Designing a minibinder against a bacterial DjlA domain protein

The target is a bacterial co-chaperone DjlA N-terminal domain-containing protein.

Target sequence: MNEQTSAIIRALVPVAWADGEFADKEREVLDALLDAYEATEEEKAALRDYAKEKRTLDDINLQDLSAADRRVLLQLAVLVSFADGEQHAAESKLLSELVTKLKIPADEAKSVMAEAEARAKKNLKLL

Starting binder sequence: MSRRARRRRRLRYLFRRRDRAREELREVYEEIMANGLADDPRYERRLLRIKMRISVLDIRIDQAL

The two are predicted to dock like this:
């Protein structure tokens, strides 16, 4: 993975932790993302080490993320929120907090999230 | 190589990967149907991984357009 992609994926660890748990299902989803981005085993191991400790959205280093990177991060966060079956109220609230943290304008965030939700519903089976 | 040519090569690569992932998804579903394995967690995890790959490739294609 290039540095830009690596920074985006690293920022997903706080997002996956944000409800206070990082369970086996979240690990499986992040592993699937790493595979899709063609991460090396070294890159996977580094991310697993980073994920061993509880993280919060305050752990996201905005200096590593361009404006375009933050929009991709939001798209991936929406994807992750649907990957375990359904998007719940707690996950919707988390995504709103993420938008604020990333300083994405509200109208743009709405557009990005709507597109990401449509993609998730199309590609991920919602039982 | 020109910027436009690099973009076309990247898109062709991403499209090929997405086509392969969609084909793999069909093959896994066919295997499930042929063997009556509809609720097997191992296949559920395989499907999740393939579906995540397709979704990431869609995002990467949109970025390259």

Every structure and change in binding described here comes from a computational model judging predicted interfaces, and none is measured.

1. The first variant changes binder Val56 to Asn, in the second helix, where valine rests against target Ala36 and Tyr37. It ranks worse than the starting design and is dropped. Asparagine keeps both contacts, reaches target Leu33 and hydrogen-bonds to Tyr37. The likely problem is that burying an amide among largely nonpolar neighbours costs more in lost hydration than the hydrogen bond repays.

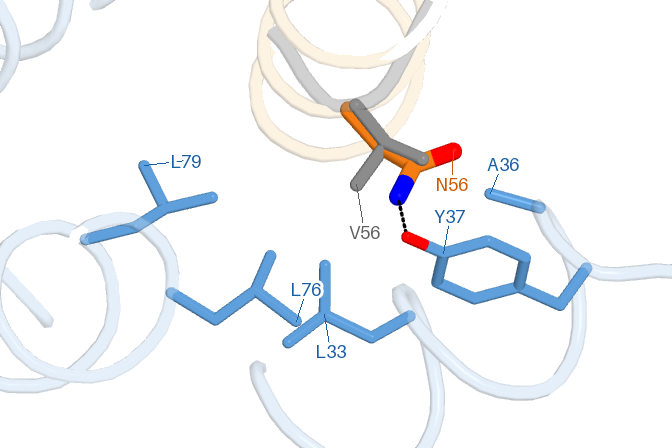
Binder Val56 to Asn, with the old side chain in gray, the new one in orange and target Leu33, Ala36, Tyr37, Leu76 and Leu79 in blue. The close-ups each come from a single predicted structure, whose polar contacts are dashed; the text goes by what most predictions agree on, which may be fewer bonds.

2. Next, the binder's second helix takes Arg45 to Gln, Ser55 to Gln, Val56 to Glu and Asp58 to Glu. The original residues touch target Glu28, Leu79, the Ala36–Tyr37 pair and Arg119, respectively, and both the serine and the aspartate hydrogen-bond to target Asn123. This variant ranks far worse, so the starting design stays. Both bonds to Asn123 disappear, and binder Gln45 finds no steady partner. Placing the charge of Glu56 in a nonpolar patch may also hurt, but the effects cannot be separated.

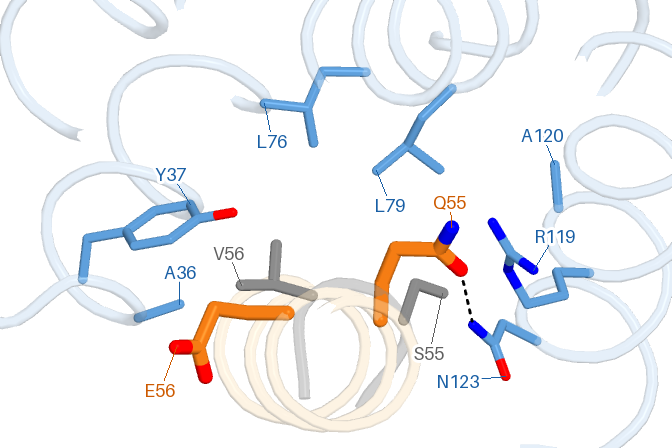
Binder Ser55 to Gln and Val56 to Glu, near target Ala36, Tyr37, Leu79 and Asn123.

3. Binder Lys51 to Arg alters a second-helix residue lying against target Asn123 and Leu124. The ranking is about the same, and lysine is retained. Arginine touches target Leu124 and Leu127, suggesting that either long, positive side chain can lie along the target's tail.

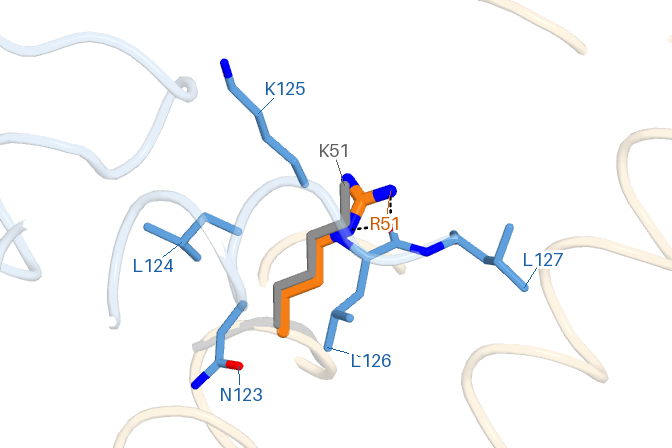
Binder Lys51 to Arg, beside target Asn123 through Leu127.

4. Aromatic residues enter the binder's second helix with Met52 to Tyr, Ser55 to Tyr, Val56 to Trp and Asp62 to Tyr. Methionine contacts target Ala32, Leu33, Leu79 and Leu124; serine meets Leu79 and Asn123; valine meets Ala36 and Tyr37; and aspartate forms a salt bridge with Arg119. The combination underperforms the starting design in silico and is discarded. Binder Tyr55 and Trp56 spread widely over the target, but the salt bridge and the serine's hydrogen bond are gone. Those losses, or crowding by the rings, may outweigh the added contact.

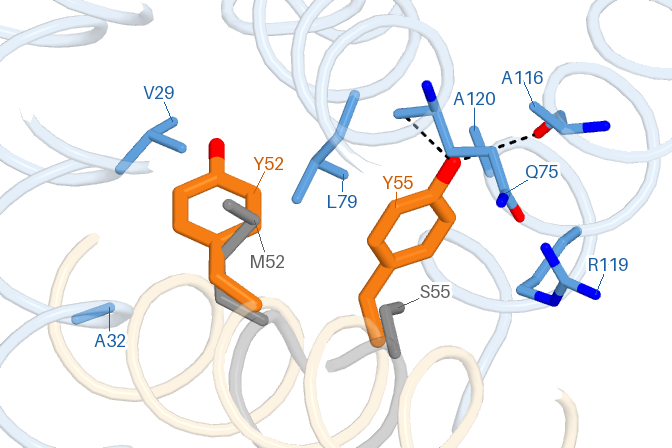
Binder Ser55 to Tyr and Met52 to Tyr, with target Val29, Ala32, Gln75, Leu79 and Arg119.

5. Binder Ile59 to Lys replaces a second-helix side chain nestled against target Gln75 and Arg119. The result ranks far worse, and isoleucine stays. Lysine keeps only Gln75, and binder Asp58 and Gln63 lose their packing against target Arg119 and Val72. A positive charge probably repels Arg119, whereas isoleucine can lie along its hydrocarbon stem.

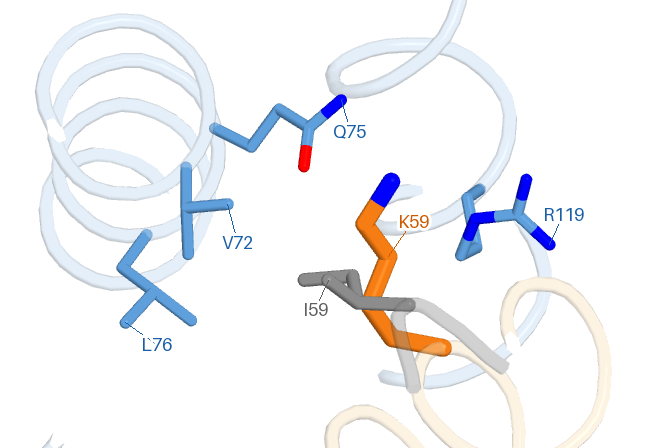
Binder Ile59 to Lys, among target Val72, Gln75, Leu76 and Arg119.

6. Binder Asp58 to Glu is now tried alone, where aspartate touches target Arg119 and hydrogen-bonds to Asn123. It outperforms the starting design in silico and becomes the best design so far. Glutamate preserves both interactions and adds salt bridges to target Arg119 and Lys122, probably because its extra methylene brings the charge within reach. The same substitution appears in variant 2, showing how companions can mask a useful change.

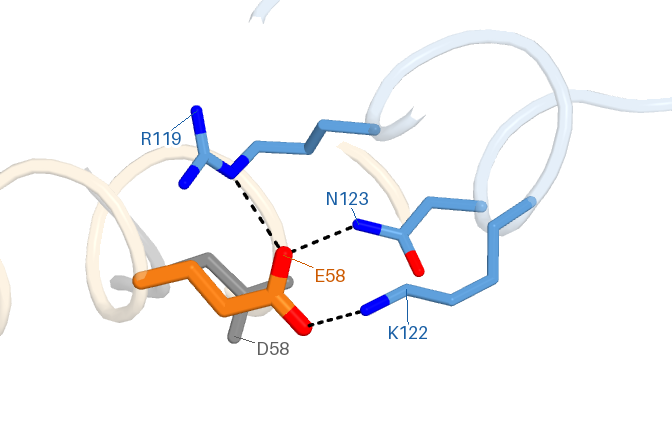
Binder Asp58 to Glu, facing target Arg119, Lys122 and Asn123.

7. This variant combines binder Tyr29 to Met, Glu58 to Asp, Ile59 to Tyr and Asp62 to Asn. Tyr29, in the first helix, has no steady target contact, Ile59 touches target Gln75 and Arg119, and both acids pair with Arg119. It ranks worse than the best design so far and is set aside. The salt bridges from binder positions 58 and 62 vanish, although Asn62 hydrogen-bonds to target Glu115 and Tyr59 reaches target Val72. Lost charge pairing is a plausible cause, consistent with variant 6.

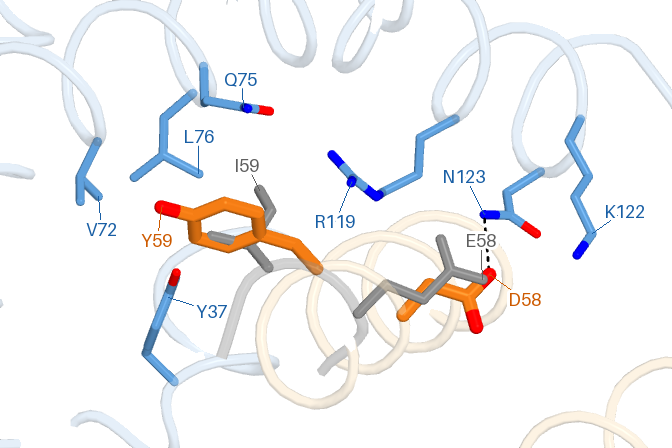
Binder Ile59 to Tyr and Glu58 to Asp, near target Val72, Gln75, Arg119, Lys122 and Asn123.

8. The binder next receives Tyr29 to His, Met52 to Val, Val56 to Ala and Gln63 to Ala. Tyrosine has no steady partner; methionine touches target Ala32, Leu33 and Leu79; valine touches Ala36 and Tyr37; and glutamine touches Val72. The variant ranks roughly level and is not adopted. Binder His29 reaches target Leu127, Val52 trades target Leu79 for Val29, and the alanines make little or no contact. Gains and losses may cancel.

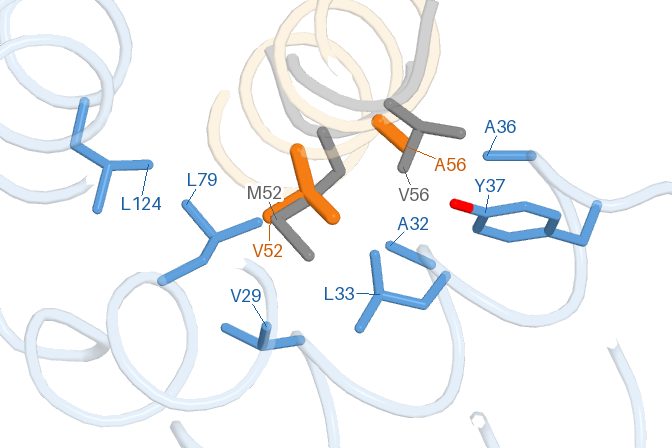
Binder Met52 to Val and Val56 to Ala, with target Val29, Ala32, Leu33, Ala36, Tyr37 and Leu79.

9. Binder Phe15 to Arg and Arg26 to Val, in the first helix, accompany Arg45 to Leu and Val56 to Ala. The first two positions lack steady target contacts, while Arg45 touches target Glu28 and Val56 touches target Ala36 and Tyr37. This variant ranks far better, and all four substitutions are carried forward. Binder Leu45 lies against target Lys25 and Glu28, Ala56 meets target Leu33, Val26 grazes target Leu127, and Arg15 has no steady partner. Binder Arg17 also gains a hydrogen bond to the backbone of target Asp35. Leucine may suit the hydrocarbon stems of its charged neighbours, and alanine may let the helix settle closer, but no single substitution can be credited.

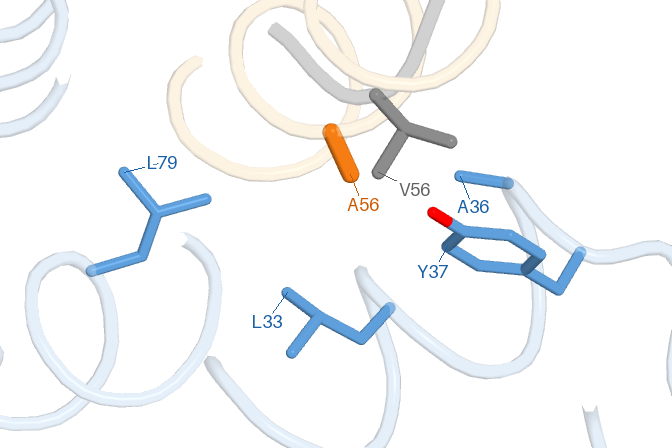
Binder Val56 to Ala, beside target Leu33, Ala36, Tyr37 and Leu79.

10. Binder Arg22 to Leu removes a first-helix positive charge close to target Lys122. The ranking hardly moves, so arginine remains. Leucine only brushes target Leu126. Any repulsion relieved is probably weak, perhaps because water screens it.

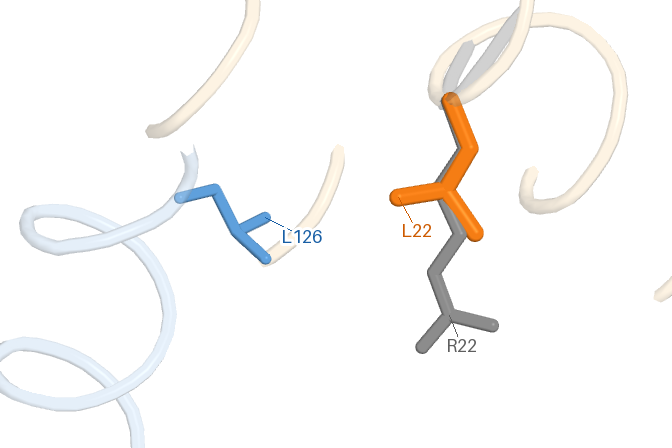
Binder Arg22 to Leu, near target Leu126.

11. Binder Leu11 to Ala shortens a first-helix side chain with no steady target contact. It ranks on a par with the best design so far and is not kept. Alanine also lacks a partner, as expected for a position outside the interface.

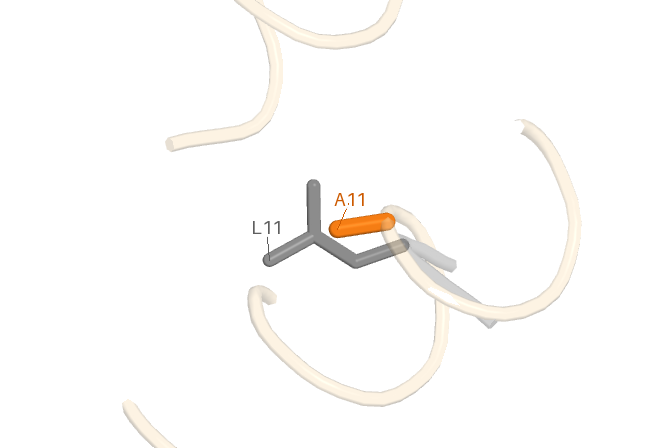
Binder Leu11 to Ala, with no target residue close enough to draw.

12. Binder Arg17 to Glu, Tyr29 to Phe, Ile54 to Val and Asp62 to Pro span both helices. Arginine forms a salt bridge with target Glu38 and hydrogen-bonds to the backbone of Asp35 and Ala36. Tyrosine now touches target Leu127, isoleucine skims Asn123 and Leu126, and aspartate pairs with Arg119. The variant underperforms by a wide margin in silico and is rejected. Binder Phe29 keeps its contact, but Glu17 and Pro62 lose theirs. Glutamate may repel target Glu38, and proline may disrupt the helix, though their shares of the decline are unknown.

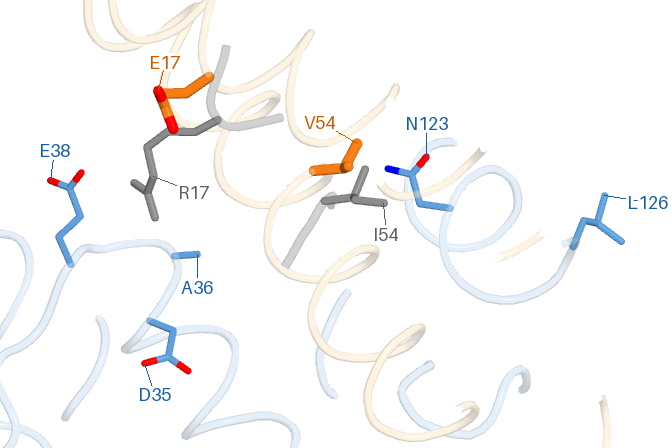
Binder Arg17 to Glu and Ile54 to Val, with target Asp35, Ala36, Glu38, Asn123 and Leu126.

13. Binder Tyr13 to His exchanges a first-helix ring that touches and hydrogen-bonds to target Glu38. The two designs rank about equally, and tyrosine stays. Histidine reproduces both interactions, so either polar ring appears adequate.

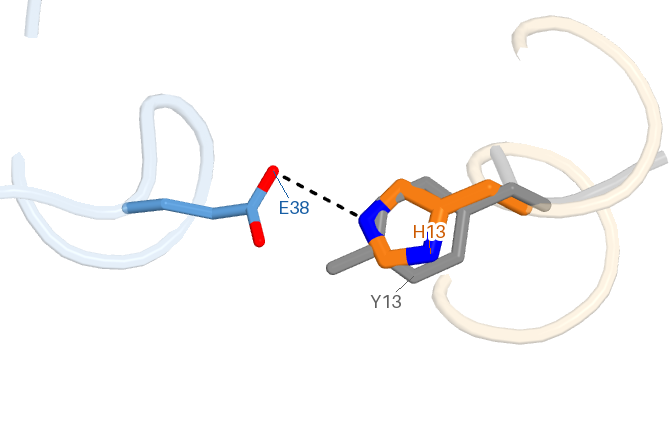
Binder Tyr13 to His, next to target Glu38.

14. Binder Tyr29 to His, on its own, changes the ring resting on target Leu127. With the ranking essentially unchanged, it is not adopted. Histidine maintains that contact, which apparently does not need tyrosine's hydroxyl.

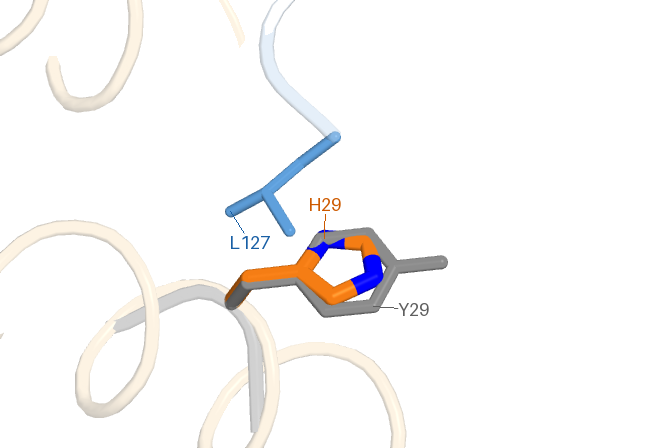
Binder Tyr29 to His, next to target Leu127.

15. Binder Leu45 to Phe enlarges the side chain lying against target Lys25 and Glu28. It ranks much the same, and leucine is retained. The ring keeps both neighbours and adds target Asp24, suggesting that leucine already supplies the useful packing.

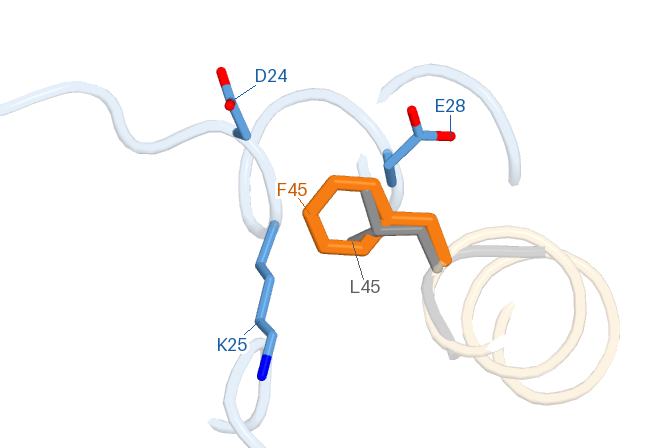
Binder Leu45 to Phe, alongside target Asp24, Lys25 and Glu28.

16. Binder Glu27 to Arg reverses a first-helix charge that has no steady target partner. The ranking holds about level, and glutamate stays. Arginine likewise makes no lasting contact, so this position probably lies too far from the target to matter.

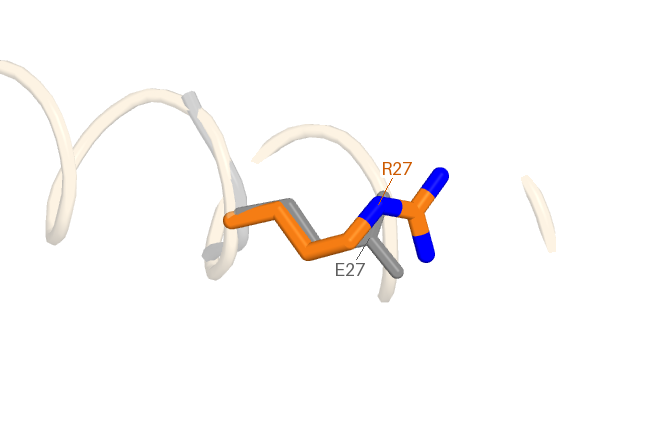
Binder Glu27 to Arg, with no target residue near enough to draw.

The overall best is variant 9, which ranks far better than the start and has a confidently predicted interface. It carries Phe15 to Arg, Arg26 to Val, Arg45 to Leu, Val56 to Ala and Asp58 to Glu.

Final binder sequence: MSRRARRRRRLRYLRRRRDRAREELVEVYEEIMANGLADDPRYELRLLRIKMRISALEIRIDQAL

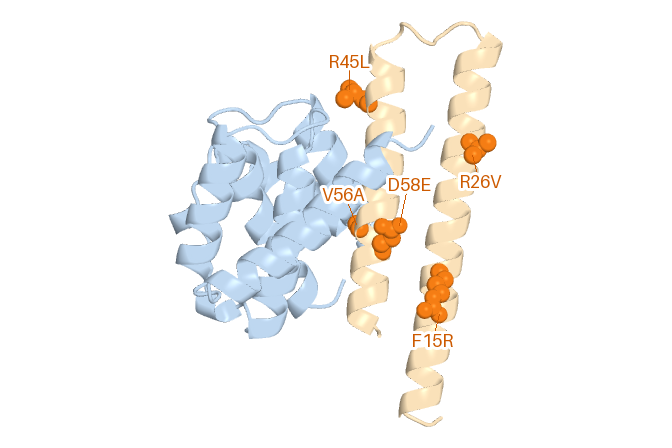
The final complex, with the target in pale blue, the binder in pale orange and side chains that differ from the start as orange spheres.

The predictions favor a binder whose second helix lays nonpolar side chains along the target: Met52 against target Val29, Leu79, Phe82 and Leu124, a small residue at 56 against target Leu33, and Ile59 against target Gln75, Leu76, Leu79 and Arg119. Leucine or phenylalanine serves at binder position 45.

Around this core, they favor complementary polar groups. Binder Glu58, the only improvement shown in isolation, pairs with target Arg119 and Lys122. Binder Asp62 also meets target Arg119, Ser55 hydrogen-bonds to target Asn123, and Arg17 and a polar ring at 13 engage target Glu38. Binder arginines 49, 53 and 60 pair with target acids too, but are untested.

The clearest things to avoid in the binder are lysine at 59 and asparagine at 56. Combined substitutions also argue, less directly, against an acid at 17 or 56, losing the acid at 62, and filling the core with large rings, even when they add contacts.